# Shaping an antibody against ATG12B

A phenylalanine on a helix of ATG12B, a ubiquitin-like plant protein, meets three tyrosines of the starting antibody Fv. Nothing here has been tested in an assay: structures and binding effects alike are a model's predictions.

Target sequence: MATESPNSVQKIVVHLRATGGAPILKQSKFKVSGSDKFANVIDFLRRQLHSDSLFVYVNSAFSPNPDESVIDLYNNFGFDGKLVVNYACSMAWG

Starting design: VH: EVQLVESGGGLVQPGGSLRLSCAASGFTINKYDMHWVRQAPGKGLEWVASIYAYYEYTSYADSVKGRFTISADTSKNTAYLQMNSLRAEDTAVYYCARDRGTALDYWGQGTLVTVSS VL: DIQMTQSPSSLSASVGDRVTITCRASQSIKNILAWYQQKPGKAPKLLIYSASSLQSGVPSRFSGSRSGTDFTLTISSLQPEDFATYYCQQHYRSPYTFGQGTKVEIK

Predicted starting complex, target first:
């Protein structure tokens, strides 16, 4: 297995999907370093949405540990260089 | 201390292009949203664009979409505004500003762009 | 887009006067509103963030308040250095729109 060079850190396209009536951000796709903690994506979303009530999940219902790396989430839940991240500002989905 | 210094303004004909720079010191732009705000002579403030450099996440006012591009070079700690297809109504002082999350807490001195035939 | 309606567009006041400037948002922006001061030939300066929080280094005679979508900047006792133009800005959703400004002039 080859050692990773500084320039070989995989970038993952995060694709945001608003759920539960949450506001739709005008840019829904952006690149994130795979070495970033998922907490960085959560903090970015909270800042963009100005919402204390933010719920973030992959697949249908999995809320990742914020300390998990984006590349680990991609390996488990991603496809074709893309990780779909759902967000809602309320847990009350009915 | 936090400082922002804009440069690159000048006189340009309609349809022309200019690139503005915003050199930052006292903080790392990679960790902040950076904004461009303009002010036409004798007029109020108009938000133009923002970038979160770390994700290259950008937003634009409708009046400039497709013509202006905000970008950043983290190695130079500098944000840019590439302005293409300039119009007379783009004449303004252009400020860059740092976003503290709920407001723009530090502003540069501005650079004047004049678009005139 | 969120529209910010600021009033009055100008006012005349004397040193020591209490000055009140208002901004109305066209929809909810929670408390994510900022007030700026701008003097001629100078960049804007942040006074108030999050509707009522005073920026570091800003005199306590400045205060902000919110009632629903109505926001108020108050200067409790106007000083000579306070003659300037004041702007509100919503920072809740892009595009981050400004009010049209209020010029505070010497009476």
């Amino acid at each position: 297995m080859a050692t990773e060079s500084p320039n070989s850190v995989q970038k993952i396209v995060v694709h945001l999907r608003a759920t539960g009536g949450a506001p739709i951000l005008k840019q829904s796709k952006f690149k994130v370093s795979g070495s970033d903690k998922f907490a960085n994506v959560i903090d970015f979303l909270r800042r963009q949405l100005h919402s204390d009530s933010l719920f973030v999940y992959v697949n249908s219902a999995f809320s990742p540990n914020p300390d998990e790396s984006v590349i680990d989430l991609y390996n488990n839940f991603g496809f074709d260089g893309k990780l779909v991240v759902n967000y809602a500002c309320s847990m009350a989905w009915g | 201390e936090v400082q922002l210094v804009e440069s690159g303004g000048g006189l340009v004909q309609p349809g022309g292009s200019l690139r503005l720079s915003c050199a930052a010191s006292g903080f790392t732009i990679n960790k902040y949203d950076m904004h461009w705000v303009r002010q036409a002579p004798g007029k109020g403030l108009e938000w133009v664009a923002s970038i979160y450099a770390y994700y290259e996440y950008t937003s634009y006012a409708d009046s400039v979409k497709g013509r202006f591009t905000i970008s950043a070079d983290t190695s130079k700690n500098t944000a840019y505004l590439q302005m293409n297809s300039l119009r007379a109504e783009d004449t303004a002082v252009y400020y860059c500003a740092r976003d503290r999350g709920t407001a723009l807490d530090y502003w540069g001195q501005g650079t004047l762009v004049t678009v005139s035939s | 887009d969120i529209q910010m309606t600021q009033s009055p567009s100008s006012l005349s006041a004397s040193v020591g006067d209490r000055v009140t400037i208002t901004c109305r948002a066209s929809q909810s922006i929670k408390n994510i509103l900022a007030w700026y001061q701008q003097k001629p030939g100078k960049a804007p300066k942040l006074l108030i963030y999050s509707a009522s929080s005073l920026q570091s280094g800003v005199p306590s005679r400045f205060s902000g308040s919110r009632s629903g979508t109505d926001f108020t900047l108050t200067i409790s006792s106007l000083q000579p250095e306070d003659f300037a133009t004041y702007y509100c800005q919503q920072h809740y959703r892009s595009p981050y729109t400004f009010g049209q400004g209020t010029k505070v002039e010497i009476k």

Numbering is sequential along each chain. Binder residues are labelled heavy-chain or light-chain, and all others belong to the target. Each variant is built from and compared with the reference, the best design so far.

## 1. Heavy-chain Tyr57Arg

Problem: Heavy-chain Tyr57, in CDR-H2, lies against target Gln27, Phe30 and Phe44 and hydrogen-bonds to the Gln27 backbone. What does arginine do here?

Solution: The variant ranks far lower and is dropped. The model cannot place it reliably, perhaps because a flexible, charged side chain suits two phenylalanines poorly.

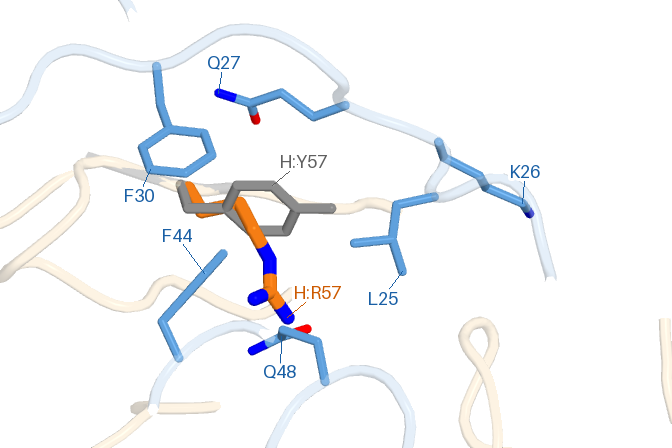
Heavy-chain Tyr57Arg, overlaid on the earlier pose near Gln27, Phe30 and Phe44, with the old side chain gray, the new orange and target residues blue. Throughout, dashed lines are the polar contacts of just the one model drawn; only those that persist from model to model count as bonds in the text.

## 2. Heavy-chain Tyr55Arg

Problem: Heavy-chain Tyr55, in the same loop, covers target Phe30, Val32 and Phe44. How does arginine fare?

Solution: Predicted affinity is far lower, so the reference stays. No dependable pose emerges; burying a charge on this nonpolar patch is probably costly.

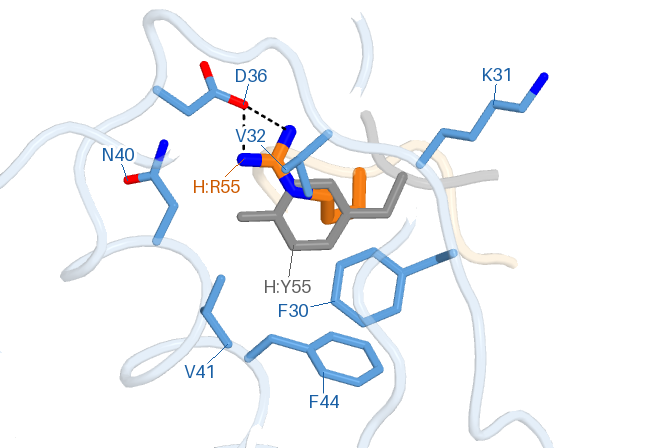
Heavy-chain Tyr55Arg beside target Phe30, Val32 and Phe44.

## 3. Heavy-chain Gly101Glu

Problem: Heavy-chain Gly101, in CDR-H3, only grazes target His50. What follows from glutamate?

Solution: The ranking is about level, and glycine is retained. Glutamate rests against target Arg47 without forming a salt bridge, which may explain why its charge adds little.

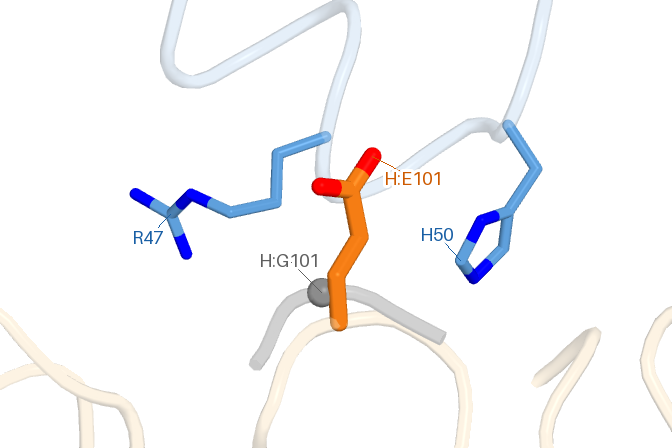
Heavy-chain Gly101Glu with target Arg47 and His50.

## 4. Light-chain Ile32Gln and Pro95Tyr

Problem: Light-chain Ile32, in CDR-L1, contacts target His50, while light-chain Pro95, in CDR-L3, brushes Lys26. What happens with glutamine and tyrosine, respectively?

Solution: Predicted binding hardly changes, and neither is kept. Glutamine still meets His50, tyrosine leans on Lys26, and heavy-chain Tyr54 and Tyr55 reach Asn40. Lost hydrogen bonds to Gln27 and His50 may offset these gains.

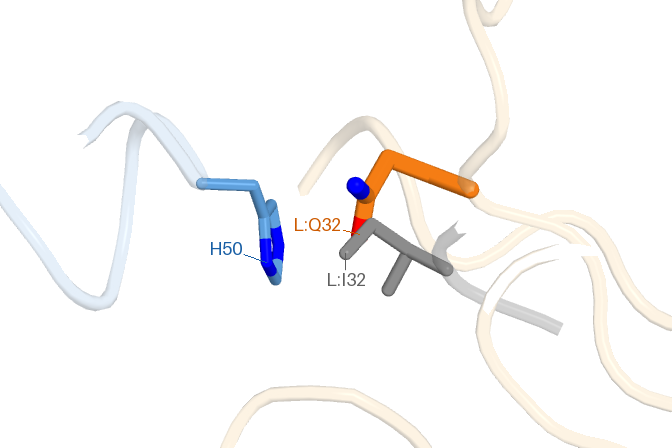
Light-chain Ile32Gln next to target His50.

## 5. Heavy-chain Tyr57Trp and Thr58Val

Problem: Heavy-chain Tyr57 touches target Gln27, Phe30 and Phe44, and heavy-chain Thr58 hydrogen-bonds to Gln27 through backbone and side chain. How do tryptophan and valine compare?

Solution: They are about equal by the score, leaving the reference unchanged. Tryptophan additionally reaches target Leu16, Leu25 and Gln48, but only the backbone bond of heavy-chain Val58 still ties the pair to Gln27 by hydrogen bonding. Wider packing plausibly balances the lost bonds.

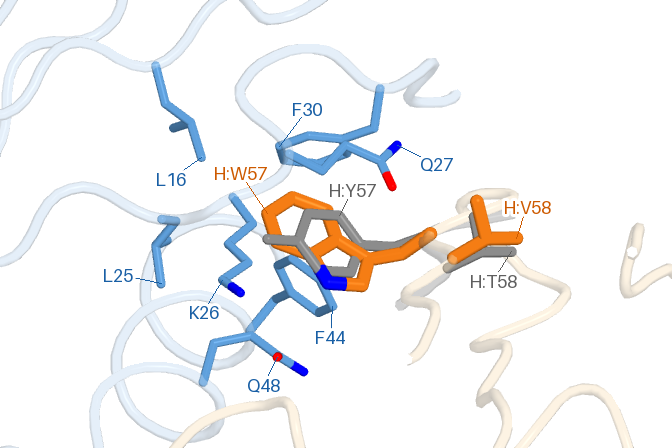
Heavy-chain Tyr57Trp and Thr58Val among target Leu25, Gln27, Phe30 and Phe44.

## 6. Heavy-chain Ser59Asn and light-chain Lys30Ile

Problem: Heavy-chain Ser59, in CDR-H2, has no steady partner; light-chain Lys30, in CDR-L1, hydrogen-bonds to the target His50 backbone. What do asparagine and isoleucine bring?

Solution: The pair is predicted to strengthen binding and becomes the reference. Asparagine just skims Lys26, and isoleucine makes no lasting contact. The benefit may be indirect: heavy-chain Tyr55 gains a hydrogen bond to Asp36, and the heavy-chain Asp99 backbone gains one to Arg47. Neither mutation can be credited alone.

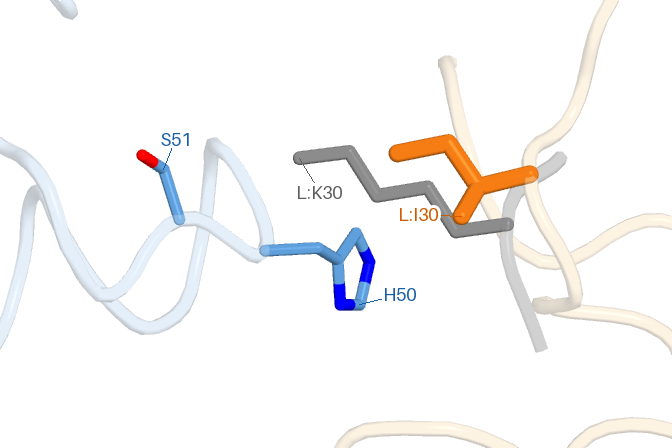
Light-chain Lys30Ile near target His50 and Ser51.

## 7. Heavy-chain Asp33Tyr and Asn59Lys

Problem: Heavy-chain Asp33, in CDR-H1, forms a salt bridge with target Arg47 and a hydrogen bond with Gln48; heavy-chain Asn59 skims Lys26. How do tyrosine and lysine perform?

Solution: Far inferior by the score, this variant is discarded. Its pose is uncertain. Tyrosine might crowd the helix, or lysine might repel Lys26, but the effects cannot be separated.

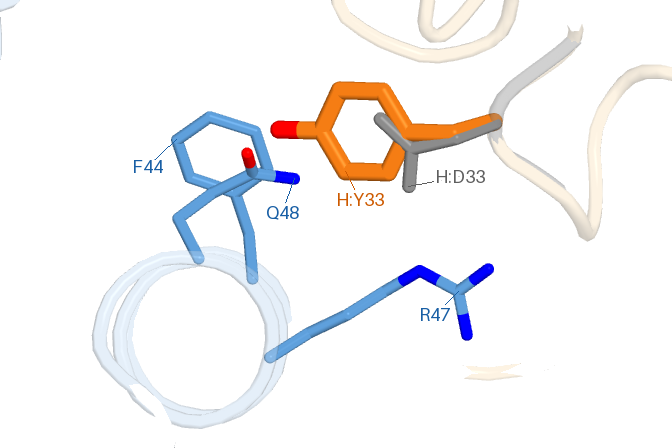
Heavy-chain Asp33Tyr, overlaid on the earlier pose beside target Arg47 and Gln48.

## 8. Heavy-chain Tyr57Ala and Asp99Leu

Problem: Heavy-chain Tyr57 spans target Gln27, Phe30 and Phe44, and the backbone of heavy-chain Asp99, in CDR-H3, bonds to Arg47. What comes of alanine and leucine?

Solution: Predicted affinity is lower, and the reference stands. Alanine still touches both phenylalanines but loses Gln27, while leucine finds no steady partner. Either loss could contribute.

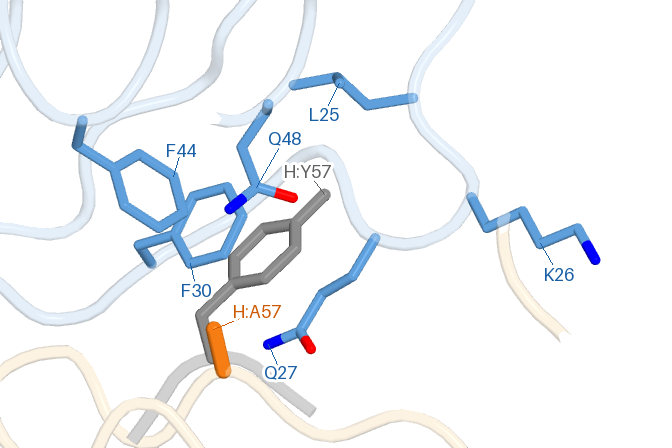
Heavy-chain Tyr57Ala facing target Gln27, Phe30 and Phe44.

## 9. Heavy-chain Tyr52Asp and Arg100Met

Problem: Heavy-chain Tyr52, in CDR-H2, rests on target Phe44 and Arg47; heavy-chain Arg100, in CDR-H3, grazes Arg47. What is the effect of aspartate and methionine?

Solution: The variant ranks far lower and is set aside. No trustworthy complex is modelled. Replacing a ring with a charge beside Phe44 is a plausible cause, though methionine may share the blame.

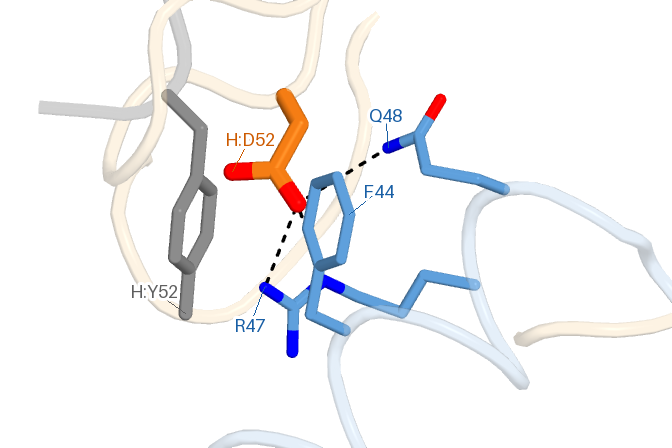
Heavy-chain Tyr52Asp by target Phe44, Arg47 and Gln48.

## 10. Heavy-chain Tyr55Phe

Problem: Heavy-chain Tyr55 now covers target Phe30, Val32, Val41 and Phe44 and hydrogen-bonds to Asp36 and the Val41 backbone. What happens with phenylalanine, which lacks the hydroxyl?

Solution: Predicted affinity is much the same, and tyrosine stays. Phenylalanine preserves all four nonpolar contacts, while bonds around Lys26 and Gln27 rearrange. The ring appears to matter more than its hydroxyl.

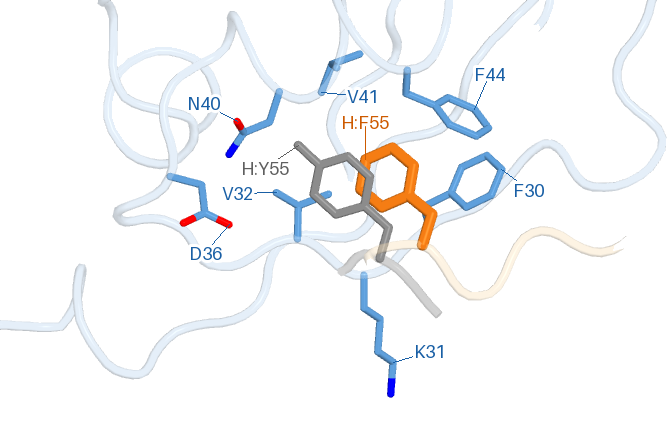
Heavy-chain Tyr55Phe against target Phe30, Val32, Asp36, Val41 and Phe44.

## 11. Heavy-chain Tyr57Trp and light-chain Arg93Val

Problem: Heavy-chain Tyr57 contacts target Gln27, Phe30 and Phe44. Light-chain Arg93, in CDR-L3, lies along Pro23 and Leu49, bonding to the latter's backbone. How do tryptophan and valine fare together?

Solution: They are predicted to weaken binding greatly and are not kept. Tryptophan retains only Phe44, valine only Pro23, and hydrogen bonds to Asp36 and Arg47 disappear. Since tryptophan was tolerated in variant 5, valine or the changed surroundings may be shifting the fit.

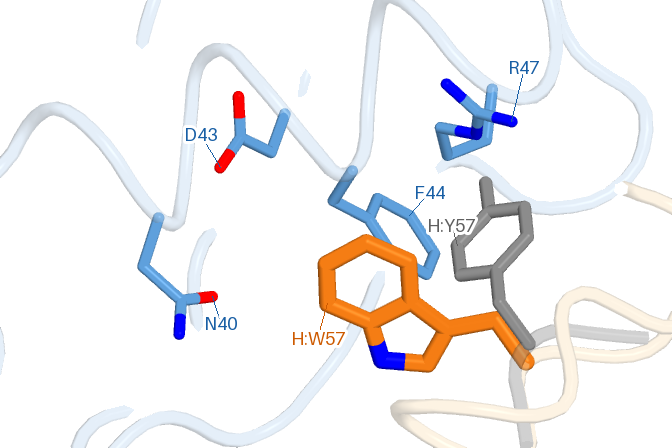
Heavy-chain Tyr57Trp near target Asn40, Phe44 and Arg47, with the old binder overlaid on the new pose.

## 12. Heavy-chain Tyr55Val

Problem: Heavy-chain Tyr55 covers target Phe30, Val32, Val41 and Phe44, with hydrogen bonds to Asp36 and Val41. What does valine do?

Solution: It is inferior by the score, so tyrosine remains. Valine reaches both phenylalanines but neither target valine. Given that phenylalanine held level here, lost bulk is a likelier cause than the missing hydroxyl.

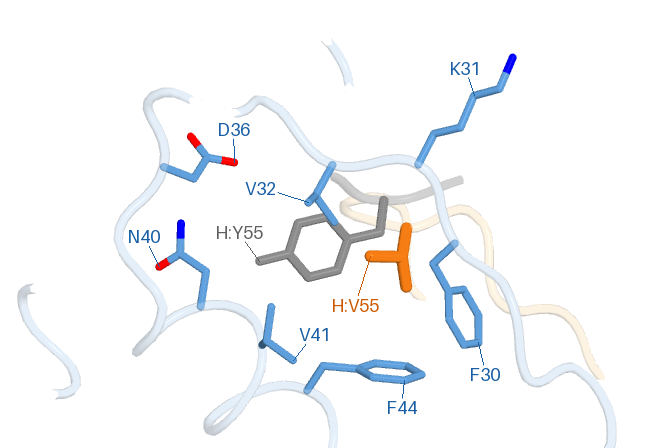
Heavy-chain Tyr55Val with target Phe30, Val32, Val41 and Phe44.

## 13. Light-chain Ile32Val and His91Tyr

Problem: Light-chain Ile32 touches target His50, and light-chain His91, in CDR-L3, bonds to it through the backbone. What changes with valine and tyrosine?

Solution: The variant ranks about the same and is not adopted. Both residues contact His50, and the light-chain Ser94 backbone gains a bond to Lys26. The backbone bond to His50 survives, which may explain the tolerance.

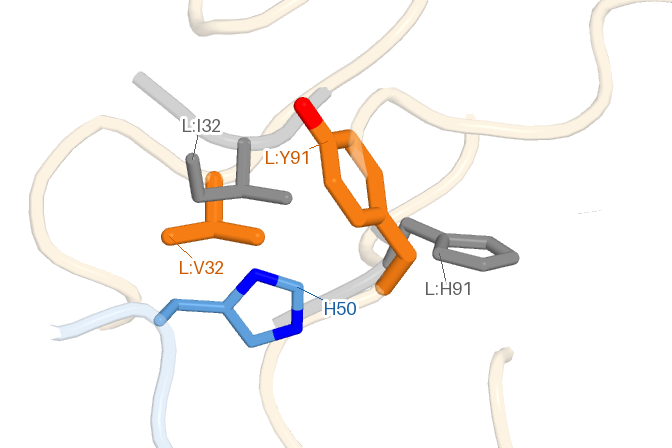
Light-chain His91Tyr and Ile32Val around target His50.

## 14. Heavy-chain Asp33Gln

Problem: Heavy-chain Asp33 pairs with target Arg47 and hydrogen-bonds to Gln48. What follows from neutral glutamine?

Solution: Predicted affinity is higher, making this the new reference. Glutamine merely brushes Gln48, and bonds from heavy-chain Tyr55 to Asp36 and heavy-chain Asp99 to Arg47 vanish. However, heavy-chain Tyr52 now hydrogen-bonds to Arg47, heavy-chain Tyr55 pairs backbones with Lys31, and heavy-chain Glu56 forms a salt bridge with Lys11. CDR-H2 seems to settle more favorably against the target's strands.

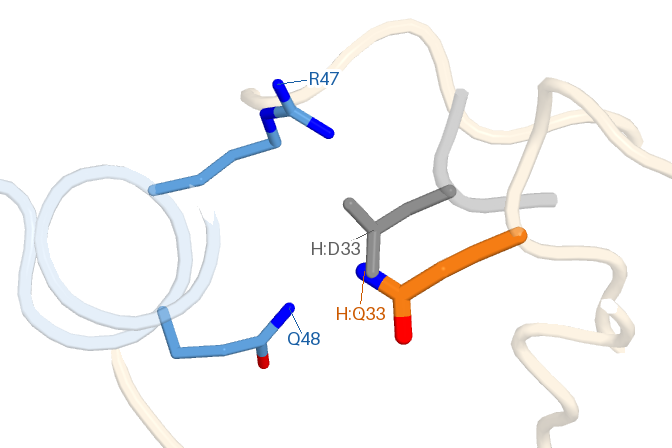
Heavy-chain Asp33Gln beside target Arg47 and Gln48.

## 15. Heavy-chain Tyr52Trp and light-chain Ile32Leu

Problem: Heavy-chain Tyr52 rests on target Phe44 and bonds to Arg47, while light-chain Ile32 meets His50. How do tryptophan and leucine compare?

Solution: The pair ranks lower, and the reference holds. Both keep their neighbors, but the hydrogen bond to Arg47 goes, and light-chain Arg93 loses Gln48 and Leu49. These losses may outweigh a new backbone bond from light-chain Tyr92 to His50.

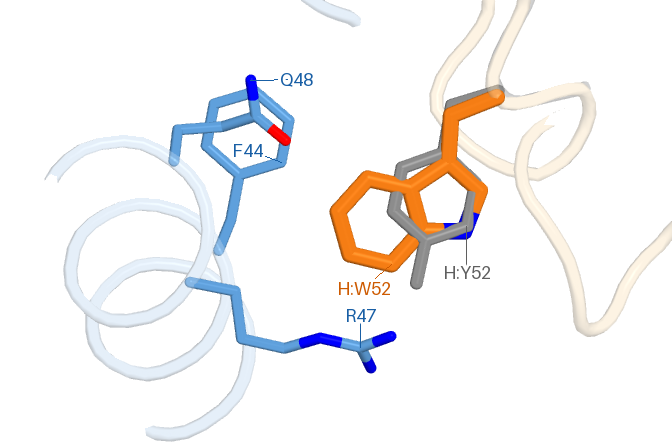
Heavy-chain Tyr52Trp against target Phe44 and Arg47.

## 16. Heavy-chain Thr58Phe and light-chain Arg93Leu

Problem: Heavy-chain Thr58 now holds target Gln27 by its backbone alone. Light-chain Arg93 contacts Pro23 and Leu49 and bonds to the Gln48 backbone. What do phenylalanine and leucine bring?

Solution: The variant is superior by the score and becomes the reference. Phenylalanine keeps the backbone bond, leucine touches only Pro23, and the light-chain Tyr92 backbone gains a bond to His50. Nonpolar leucine may suit the proline, but the contacts do not clearly explain the gain or assign it to either mutation.

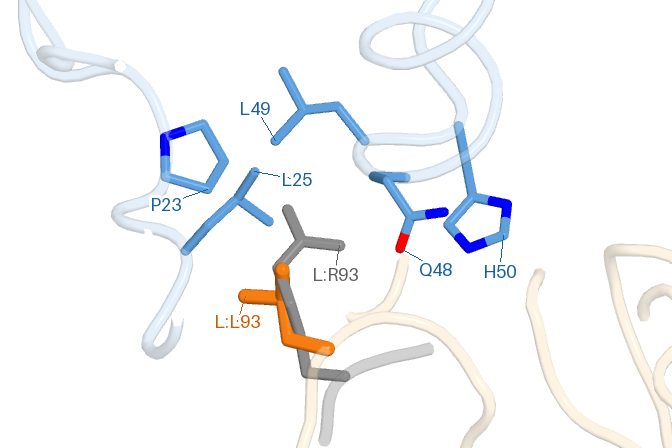
Light-chain Arg93Leu near target Pro23, Gln48, Leu49 and His50.

## 17. Heavy-chain Tyr57Ser and Phe58Ser

Problem: Heavy-chain Tyr57 now contacts target Gln27, Lys29, Phe30, Phe44 and Gln48, and both it and heavy-chain Phe58 hydrogen-bond to Gln27. What happens with two serines?

Solution: Predicted affinity is far lower, and both rings stay. The model finds no convincing placement. Small polar side chains probably leave the target's phenylalanines uncovered, though the two mutations are not isolated.

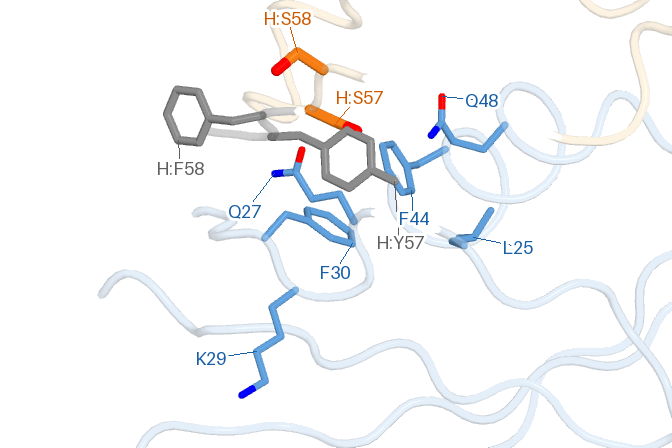
Heavy-chain Tyr57Ser and Phe58Ser near target Gln27, Lys29, Phe30 and Phe44.

## What the target wants

The best design is variant 16, carrying heavy-chain Asp33Gln, Thr58Phe and Ser59Asn with light-chain Lys30Ile and Arg93Leu. It ranks far higher than the start, and its interface is predicted with confidence.

Final design: VH: EVQLVESGGGLVQPGGSLRLSCAASGFTINKYQMHWVRQAPGKGLEWVASIYAYYEYFNYADSVKGRFTISADTSKNTAYLQMNSLRAEDTAVYYCARDRGTALDYWGQGTLVTVSS VL: DIQMTQSPSSLSASVGDRVTITCRASQSIINILAWYQQKPGKAPKLLIYSASSLQSGVPSRFSGSRSGTDFTLTISSLQPEDFATYYCQQHYLSPYTFGQGTKVEIK

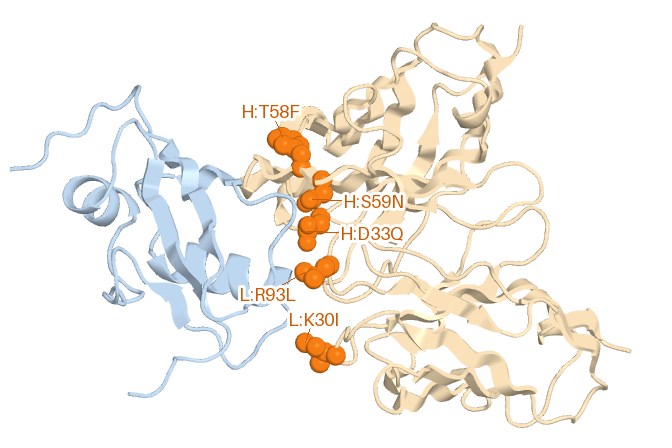
The final complex, with the target pale blue, the binder pale orange and side chains that differ from the start as orange spheres.

The predictions favor aromatic cover for target Phe30 and Phe44: tyrosine at heavy-chain 52 and 57, and tyrosine or phenylalanine at heavy-chain 55. Tryptophan at heavy-chain 57 depends on context.

Around this core, the favored design uses backbone hydrogen bonds from heavy-chain 55 to Lys31, heavy-chain 58 to Gln27, and light-chain 91 and 92 to His50. Acidic residues meet the target's lysines: heavy-chain Glu56 pairs with Lys11 and Lys31, and heavy-chain Asp62 and light-chain Asp1 with Lys26. Glutamine is preferred to aspartate at heavy-chain 33, so Arg47 need not have a salt bridge. Leucine at light-chain 93 accompanies a gain, though only in a paired change.

Above all, the predictions argue against charged or small side chains in place of the three central heavy-chain tyrosines.